Student: How does a small protein grip a surface crowded with glutamate and aspartate? Those charged groups are already well satisfied by water.

Tutor: It has to replace the water it displaces with suitable polar partners and cover whatever nonpolar surface is available. That is the problem at this site on a DUF4136 domain-containing protein from the Bacteroidota/Chlorobiota group. The structures and binding effects we discuss are computed, not measured.

Student: The target sequence is MINCAGSRQTDAEFQEVKTEVINNEFNIVFNSTISALREQGFYVNLIDKLQGQISAEYRFTRNSDFNGDFFEGYNPRAATSMRIDASLKELNNNRTFIEITLLESFPPPQTSYNIRIDEGSTRVVRRSHQYDTIFMEIKTRAEQSGADS

The starting minibinder, 92 residues long, is GLSRSEYRAAMRLLRYLAGMRVFDDSDDSAAARRKRREFRRLFRAAYYIVRRNRNGGGDADVARAITSILRRMFKLMSPPARREFRRRYGIQ

The two are predicted to dock like this:
């Protein structure tokens, strides 16, 4: 990942892409985030409500192309996994701030000398619509959870 | 509401759009930023409509509404993105 080669998007624009304010209280949004990630096929491996932290991982497999999950039919760079780190913060009784970072991981290239650590490493996803998919799922669940059937 | 197959097809398309490079990354003009914002708004609207209408035996009106939004999104895509989308899905 090199910013000059991969994007003309400003850092400020990307900050807007990776953050969202959800119009609901913290506990509902926190639980909706976990629920959204699980439905999308992520394995949630860290839940820390006191610190407002959730981490989850999605591992690409041959079967992910057929499961109808978050990544069905779309893995153009042959990533091995996707990690999501979500940080939630209560703004007030009716609003919760979320910042999400998506990180995709790749296998090391087949090479006789692996001196560049980043060649089998993790990169921040800057594609805005992958963040939108996650945020919309959270928002939809938060609207429906606890208040409606 | 949407049938199971209609829902699955719509979600597959939205996830494809979410992962593709829809815009020219080198263009950060005010006009380009407005197009990106409008595309995001339409994407979110389509996603919301699909999610709210997932249970049913089929729904031509909902399917038409989703298609209308997708056509508006298509018009906002960069020329290379429109060609790639047309190649994969055609104009529905």
């Amino acid at each position: 990942m090199i910013n000059c080669a991969g994007s003309r998007q400003t850092d400020a624009e990307f900050q807007e892409v990776k953050t969202e304010v959800i119009n609901n209280e913290f506990n509902i949004v926190f639980n909706s985030t976990i629920s959204a990630l699980r439905e999308q096929g992520f394995y949630v491996n860290l839940i820390d409500k006191l610190q407002g932290q959730i981490s989850a991982e999605y591992r690409f497999t041959r079967n992910s192309d057929f499961n109808g999950d978050f990544f069905e039919g779309y893995n153009p760079r042959a990533a091995t996994s996707m990690r999501i780190d979500a940080s939630l913060k209560e703004l007030n009784n009716n609003r919760t701030f979320i910042e999400i970072t998506l990180l995709e991981s790749f296998p090391p290239p087949q090479t006789s000398y692996n001196i560049r650590i980043d060649e089998g490493s993790t990169r921040v996803v800057r594609r805005s619509h992958q963040y939108d998919t996650i945020f919309m799922e959270i928002k939809t669940r938060a609207e429906q959870s606890g208040a409606d059937s | 509401g949407l049938s199971r197959s209609e829902y699955r097809a719509a979600m597959r398309l939205l996830r494809y759009l979410a992962g593709m490079r829809v815009f020219d990354d080198s263009d950060d003009s005010a006009a380009a930023r407005r197009k990106r914002r409008e595309f995001r708004r339409l994407f979110r609207a389509a996603y919301y409509i699909v999610r709210r209408n997932r249970n049913g035996g089929g729904d031509a009106d909902v399917a038409r509404a989703i298609t209308s939004i997708l056509r508006r999104m298509f018009k906002l895509m960069s020329p290379p993105a429109r060609r790639e989308f047309r190649r994969r899905y055609g104009i529905q």

Tutor: Two of its helices face the target. Every replacement is in the binder, and the partners it touches are target residues. Each mutant is compared with the baseline, the best design so far.

Student: In the binder's second helix, Arg40 forms a salt bridge with Asp132. What does Arg40His do?

Tutor: It is expected to reduce affinity, and no reliable binding arrangement emerges. Histidine is shorter and mostly uncharged, so it probably cannot sustain the bridge.

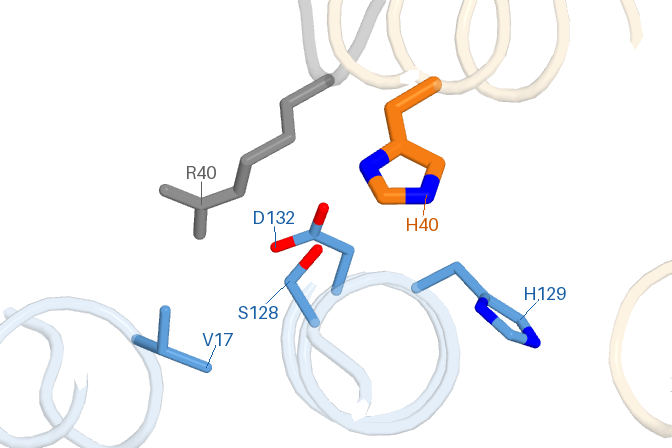
Arg40His near target Val17, Ser128, His129 and Asp132, with the old side chain gray, the new one orange and target residues blue. The close-ups each come from a single predicted structure, whose polar contacts are dashed; the text goes by what most predictions agree on, which may be fewer bonds.

Student: Arg12, in the first helix, pairs with Glu72, and Phe39, in the second, rests against His129. What about Arg12Glu with Phe39Tyr?

Tutor: Predicted affinity is about the same. The binder sits differently, and neither new residue holds a lasting contact. The altered placement may compensate, but the baseline stays.

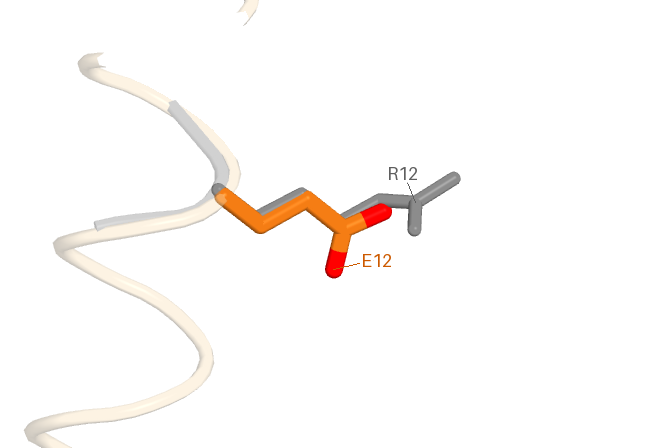
Arg12Glu, with the old binder overlaid on the new pose and no target residue near enough to draw.

Student: Next is Gly19Gln with Tyr48His. Gly19 grazes Tyr74, Arg127 and Gln130, while Tyr48 lies against Glu143 and hydrogen-bonds to it.

Tutor: Predicted affinity is lower, and the binder's placement becomes uncertain. Glutamine may crowd the space glycine leaves, or histidine may fall short of Glu143. We cannot separate the two effects.

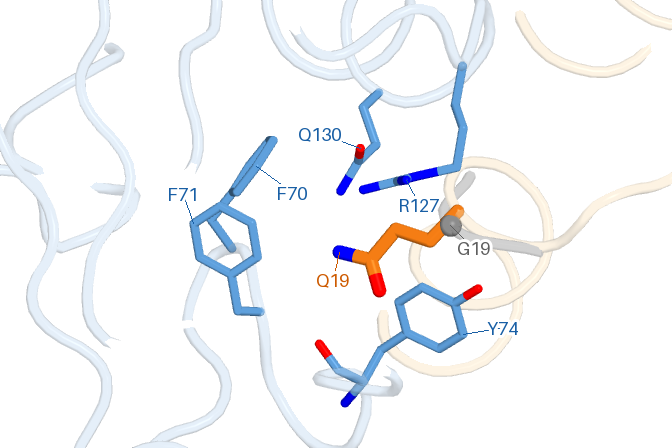
Gly19Gln overlaid on the earlier pose, near target Phe70, Phe71, Tyr74, Arg127 and Gln130.

Student: And Leu17Pro with Arg40Glu? Leu17 just brushes His129, and Arg40 has its bridge to Asp132.

Tutor: This pair is expected to reduce affinity, again without a dependable pose. Proline can disrupt the first helix, and glutamate would put a negative charge beside Asp132. Either could be responsible.

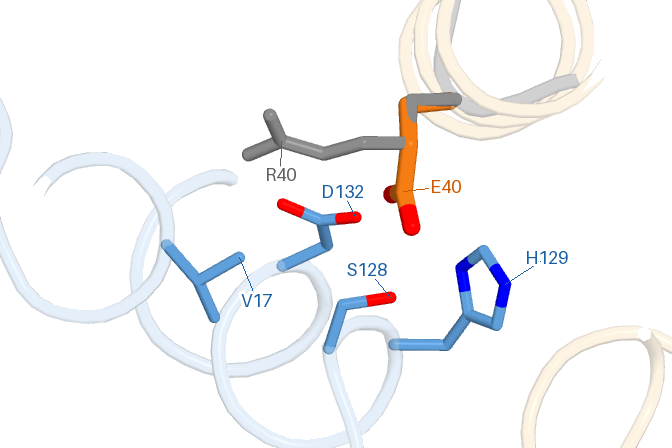
Arg40Glu overlaid on the earlier pose, near target Val17, Ser128, His129 and Asp132.

Student: Phe23, in the first helix, only skims His129, and Arg33, in the second, has no regular partner. How does Phe23Ala with Arg33Val fare?

Tutor: Predicted affinity is higher, so this becomes the baseline. Val33 nestles against Glu13, Ala23 has no lasting contact, and the binder shifts. Binder Arg37 gains a salt bridge to Glu16, and Arg40 now leans on Val17 and Ser128. Meanwhile, binder Ser26 leaves the target's Arg8, and Phe39 leaves His129. The new seating may explain the gain, though neither replacement can take sole credit.

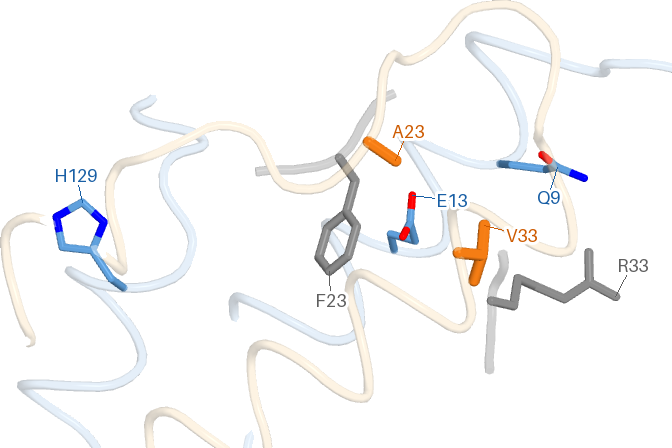
Arg33Val and Phe23Ala with target Gln9, Glu13 and His129.

Student: On this baseline, neither Val22 in the first helix nor Ser26 in the following loop consistently reaches the target. What happens with Val22Glu and Ser26Tyr?

Tutor: Together they are expected to enhance affinity, and both are carried forward. Glu22 lies against Arg127 and Ser128 and hydrogen-bonds to Ser128, including its backbone. Tyr26 merely brushes Gly6. The contacts point toward the glutamate, which finds hydrogen-bond donors beside a positive residue, but this mutant does not isolate it.

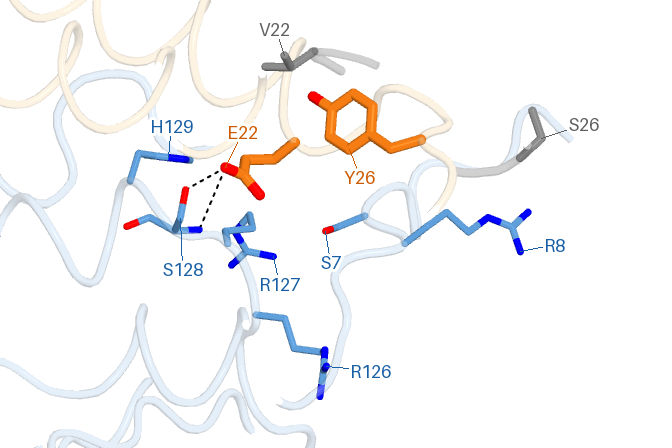
Val22Glu and Ser26Tyr, with the old binder overlaid on the new pose, near target Ser7, Arg8, Arg126, Arg127, Ser128 and His129.

Student: Arg36, in the second helix, makes a salt bridge to Glu13. What about Arg36Met?

Tutor: Here predicted affinity is lower. Met36 finds no stable partner, and binder Val33 loses its contact with Glu13 too. Methionine is long but uncharged, which suggests that the charge holds this stretch of helix against the target.

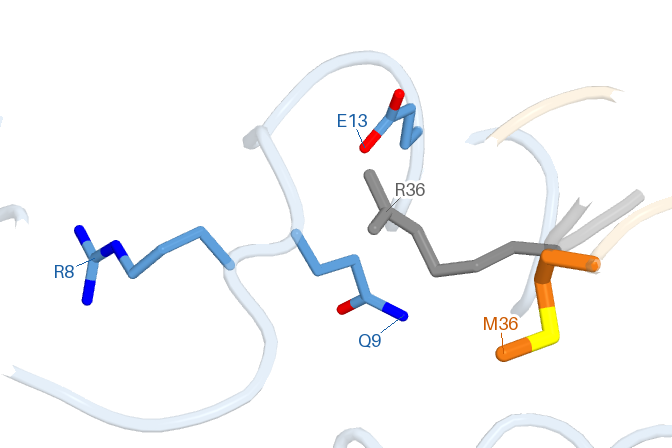
Arg36Met with target Arg8, Gln9 and Glu13.

Student: Now Arg12Glu comes alone. Arg12 both lies against Glu72 and pairs with its charge.

Tutor: Predicted affinity is essentially unchanged, and the baseline stays. Glu12 only grazes Glu72. Since even reversing the charge is tolerated, this bridge seems to add little, perhaps because water competes well for it.

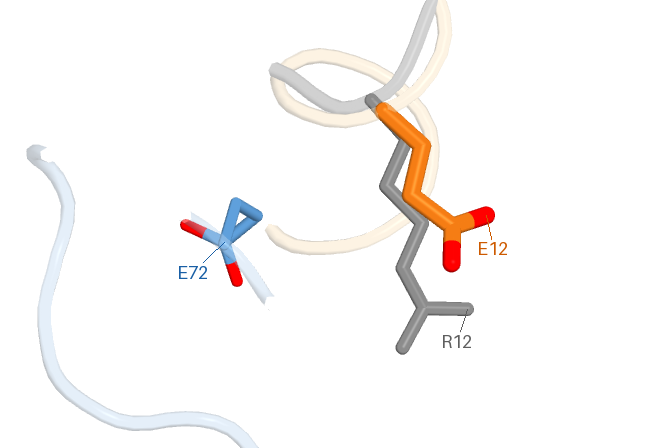
Arg12Glu with target Glu72.

Student: What about Arg8Val with Arg12Asn? The binder's Arg8, in the first helix, has only a glancing contact with Glu72, the partner of Arg12.

Tutor: They are expected to reduce affinity sharply, and the binder has no trustworthy placement. The old contacts do not explain so large a drop. Losing both positive charges near Glu72 may matter, or valine and asparagine may weaken the helix, since neither favors that shape.

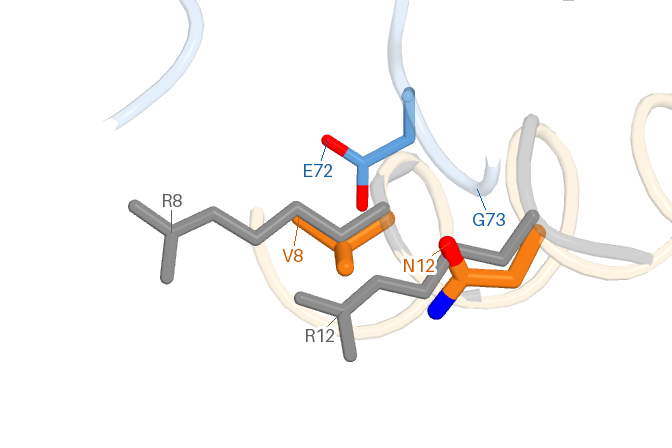
Arg12Asn and Arg8Val overlaid on the earlier pose, near target Glu72 and Gly73.

Student: Further along that helix, Arg15 hydrogen-bonds to the backbone of Asp69 and lies against Asp69, Phe70 and Glu72. What does Arg15Gln do?

Tutor: Predicted affinity is much higher, making this the new baseline. Gln15 keeps the backbone bond and the Glu72 contact, and adds hydrogen bonds to His129 and Thr133. Binder Met11 settles against Asp69 and Glu72, while Arg40 trades its contact with Ser128 for closer contact with Asp132. Glutamine's amide can both donate and accept hydrogen bonds, which probably lets it link the target's loop and helix.

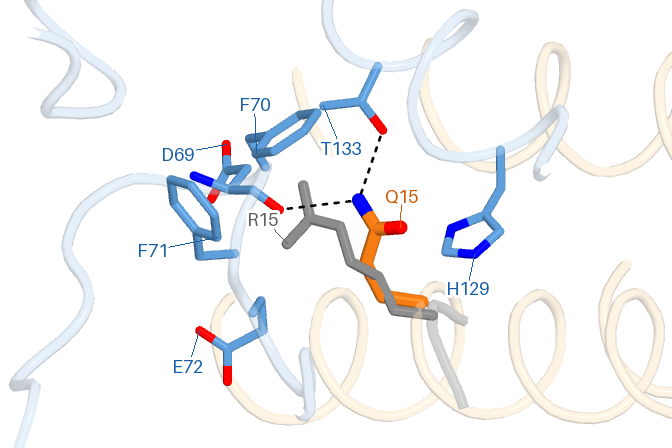
Arg15Gln with target Asp69, Phe70, Phe71, Glu72, His129 and Thr133.

Student: One helical turn away, Gly19 now sits lightly against His129. And Gly19Ser?

Tutor: It leaves predicted affinity about where it is, so glycine stays. Serine makes the same faint contact, apparently fitting without finding a useful partner.

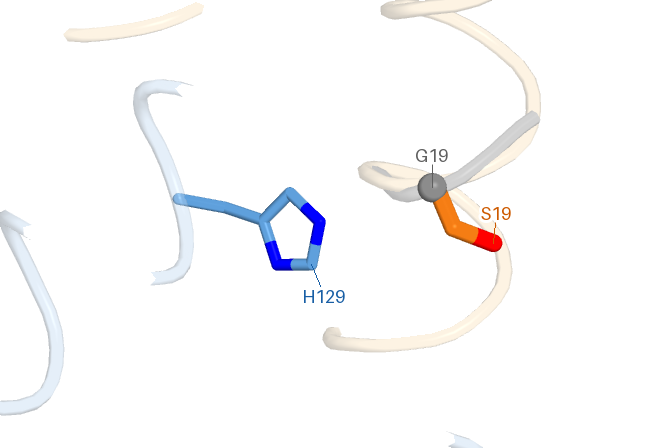
Gly19Ser with target His129.

Student: Arg40 now rests on Val17 and Asp132 and keeps its salt bridge. How about Arg40Tyr?

Tutor: That is expected to reduce affinity greatly. Tyr40 lies against Ser128 and His129 instead. Binder Glu22 loses a hydrogen bond to Ser128, and binder Arg44 loses its bridge to Glu20, though it also moves away from the like charge of Lys139. The ring seems to disturb its neighbors while offering Asp132 no countercharge. As with histidine and glutamate here, a long, positive side chain is missing.

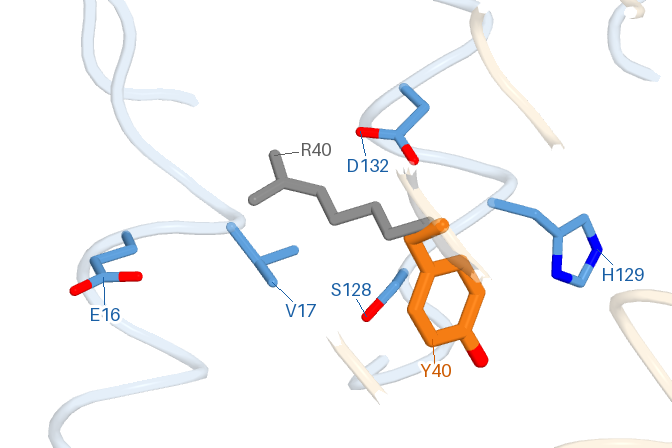
Arg40Tyr with target Glu16, Val17, Ser128, His129 and Asp132.

Student: In the binder's loop, Tyr26 skims Gly6 and Ser7. What follows from Tyr26Asn?

Tutor: Predicted affinity hardly moves, and the baseline stands. Asn26 brushes the same residues and the target's Arg8. The ring appears dispensable, which supports Glu22 as the likelier source of the earlier gain.

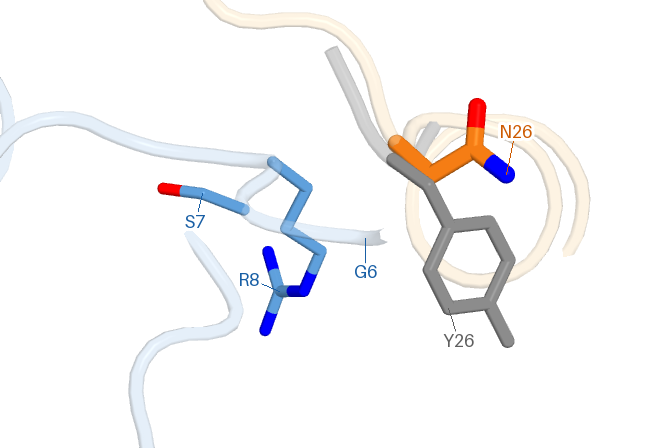
Tyr26Asn with target Gly6, Ser7 and Arg8.

Student: Suppose Arg12Tyr joins Gly19Ser. Arg12 still pairs with Glu72, and Gly19 grazes His129.

Tutor: No real change in affinity is expected, so neither is kept. Tyr12 lies against Glu72 and Gly73, Ser19 grazes His129, and binder Arg40 shifts some contact from Asp132 to Ser128. Again, the charge at position 12 looks optional.

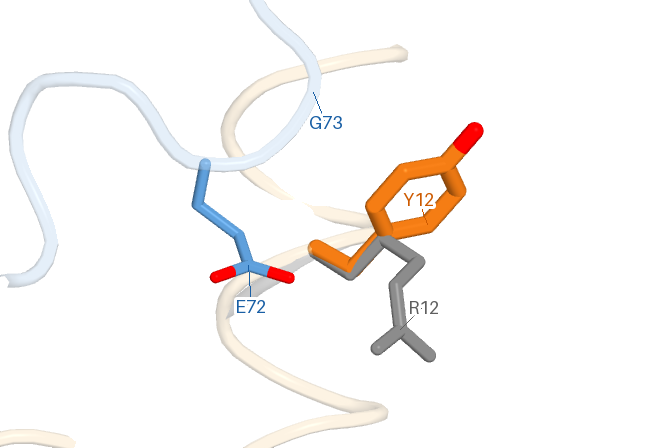
Arg12Tyr with target Glu72 and Gly73.

Student: The binder's Tyr7, in the first helix, touches and hydrogen-bonds to Asp69, while Val33 rests on Glu13. What about Tyr7Ser with Val33Ile?

Tutor: Predicted affinity is similar, leaving the baseline in place. Ser7 in the binder has no lasting contact, and Ile33 covers Glu13 as valine does. Binder Arg40 regains Ser128, and binder Arg54 moves its salt bridge from Glu39 to Asp69, possibly making up for the lost tyrosine.

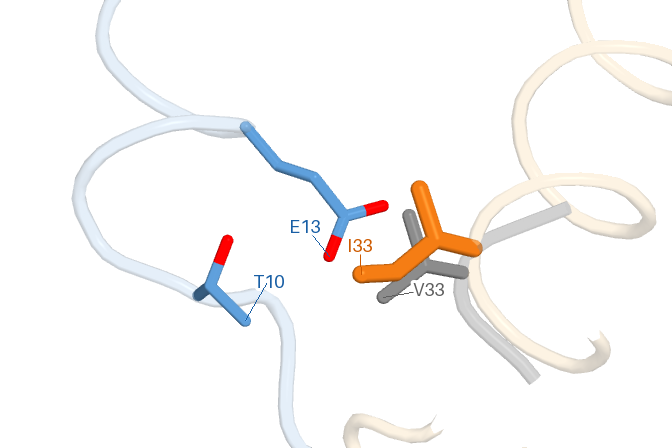
Val33Ile with target Thr10 and Glu13.

Student: And Tyr26Pro with Arg54Leu? Both are loop positions: Tyr26 brushes Gly6 and Ser7, and Arg54 pairs with Glu39.

Tutor: Once more predicted affinity is about level, and neither is adopted. Pro26 skims the target's Ser7 and Arg8, and Leu54 skims Asp69. Binder Tyr7 lets go of Asp69, and Met11 of Glu72. These contacts seem expendable, although offsetting effects could be hidden.

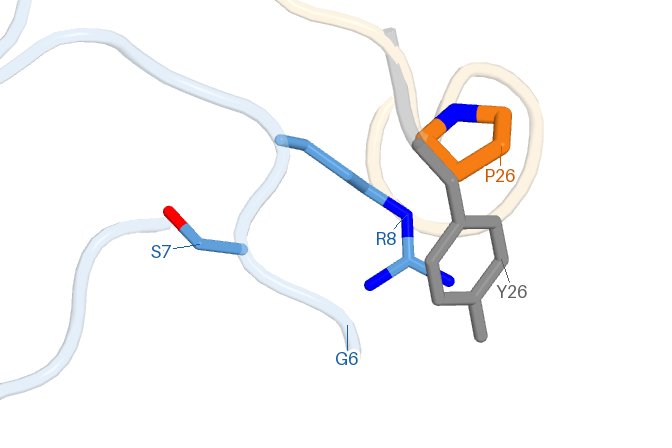
Tyr26Pro with target Gly6, Ser7 and Arg8.

Student: Which design comes out best overall?

Tutor: The one carrying Arg15Gln, Val22Glu, Phe23Ala, Ser26Tyr and Arg33Val. Its predicted affinity is much higher than the starting design's, and its interface is modelled with confidence.

Its sequence is GLSRSEYRAAMRLLQYLAGMREADDYDDSAAAVRKRREFRRLFRAAYYIVRRNRNGGGDADVARAITSILRRMFKLMSPPARREFRRRYGIQ

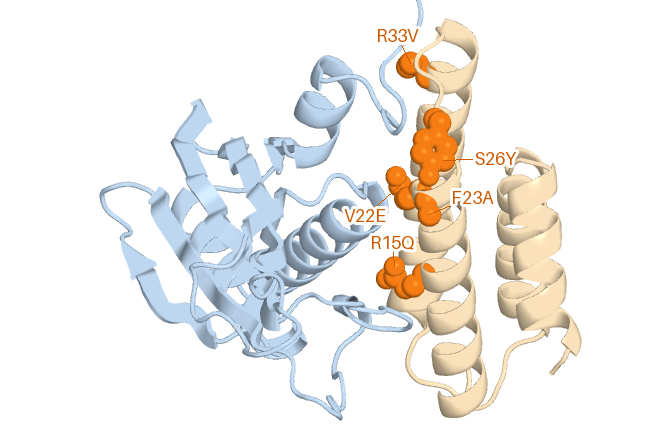
The final complex, with the target pale blue, the binder pale orange and side chains that differ from the start as orange spheres.

Student: So what does this target want from a binder?

Tutor: The predictions favor long, positive side chains along the second helix, especially Arg40 for Asp132 and Arg36 for Glu13. Binder Arg37, Arg44 and Arg51 extend that pattern to Glu16, Glu20 and Glu137, while Phe43, Tyr47 and Tyr48 cover the target helix from His129 to Glu137. Those supporting roles rest on modelled contacts, as none is probed alone.

On the first helix, the predictions favor a neutral amide at 15, linking Asp69 with His129 and Thr133, and probably glutamate at 22 for Ser128. A small side chain at 23 with a branched, nonpolar one at 33 is favored as a pair. Binder positions 12 and 26 tolerate variety, and 19 accepts glycine or serine.

The predictions argue against giving up the charge at 36 or 40, and more tentatively against proline within the first helix or removing the arginines at 8 and 12 together. Even on this acidic surface, they favor arginine at particular positions and well-placed hydrogen bonds elsewhere.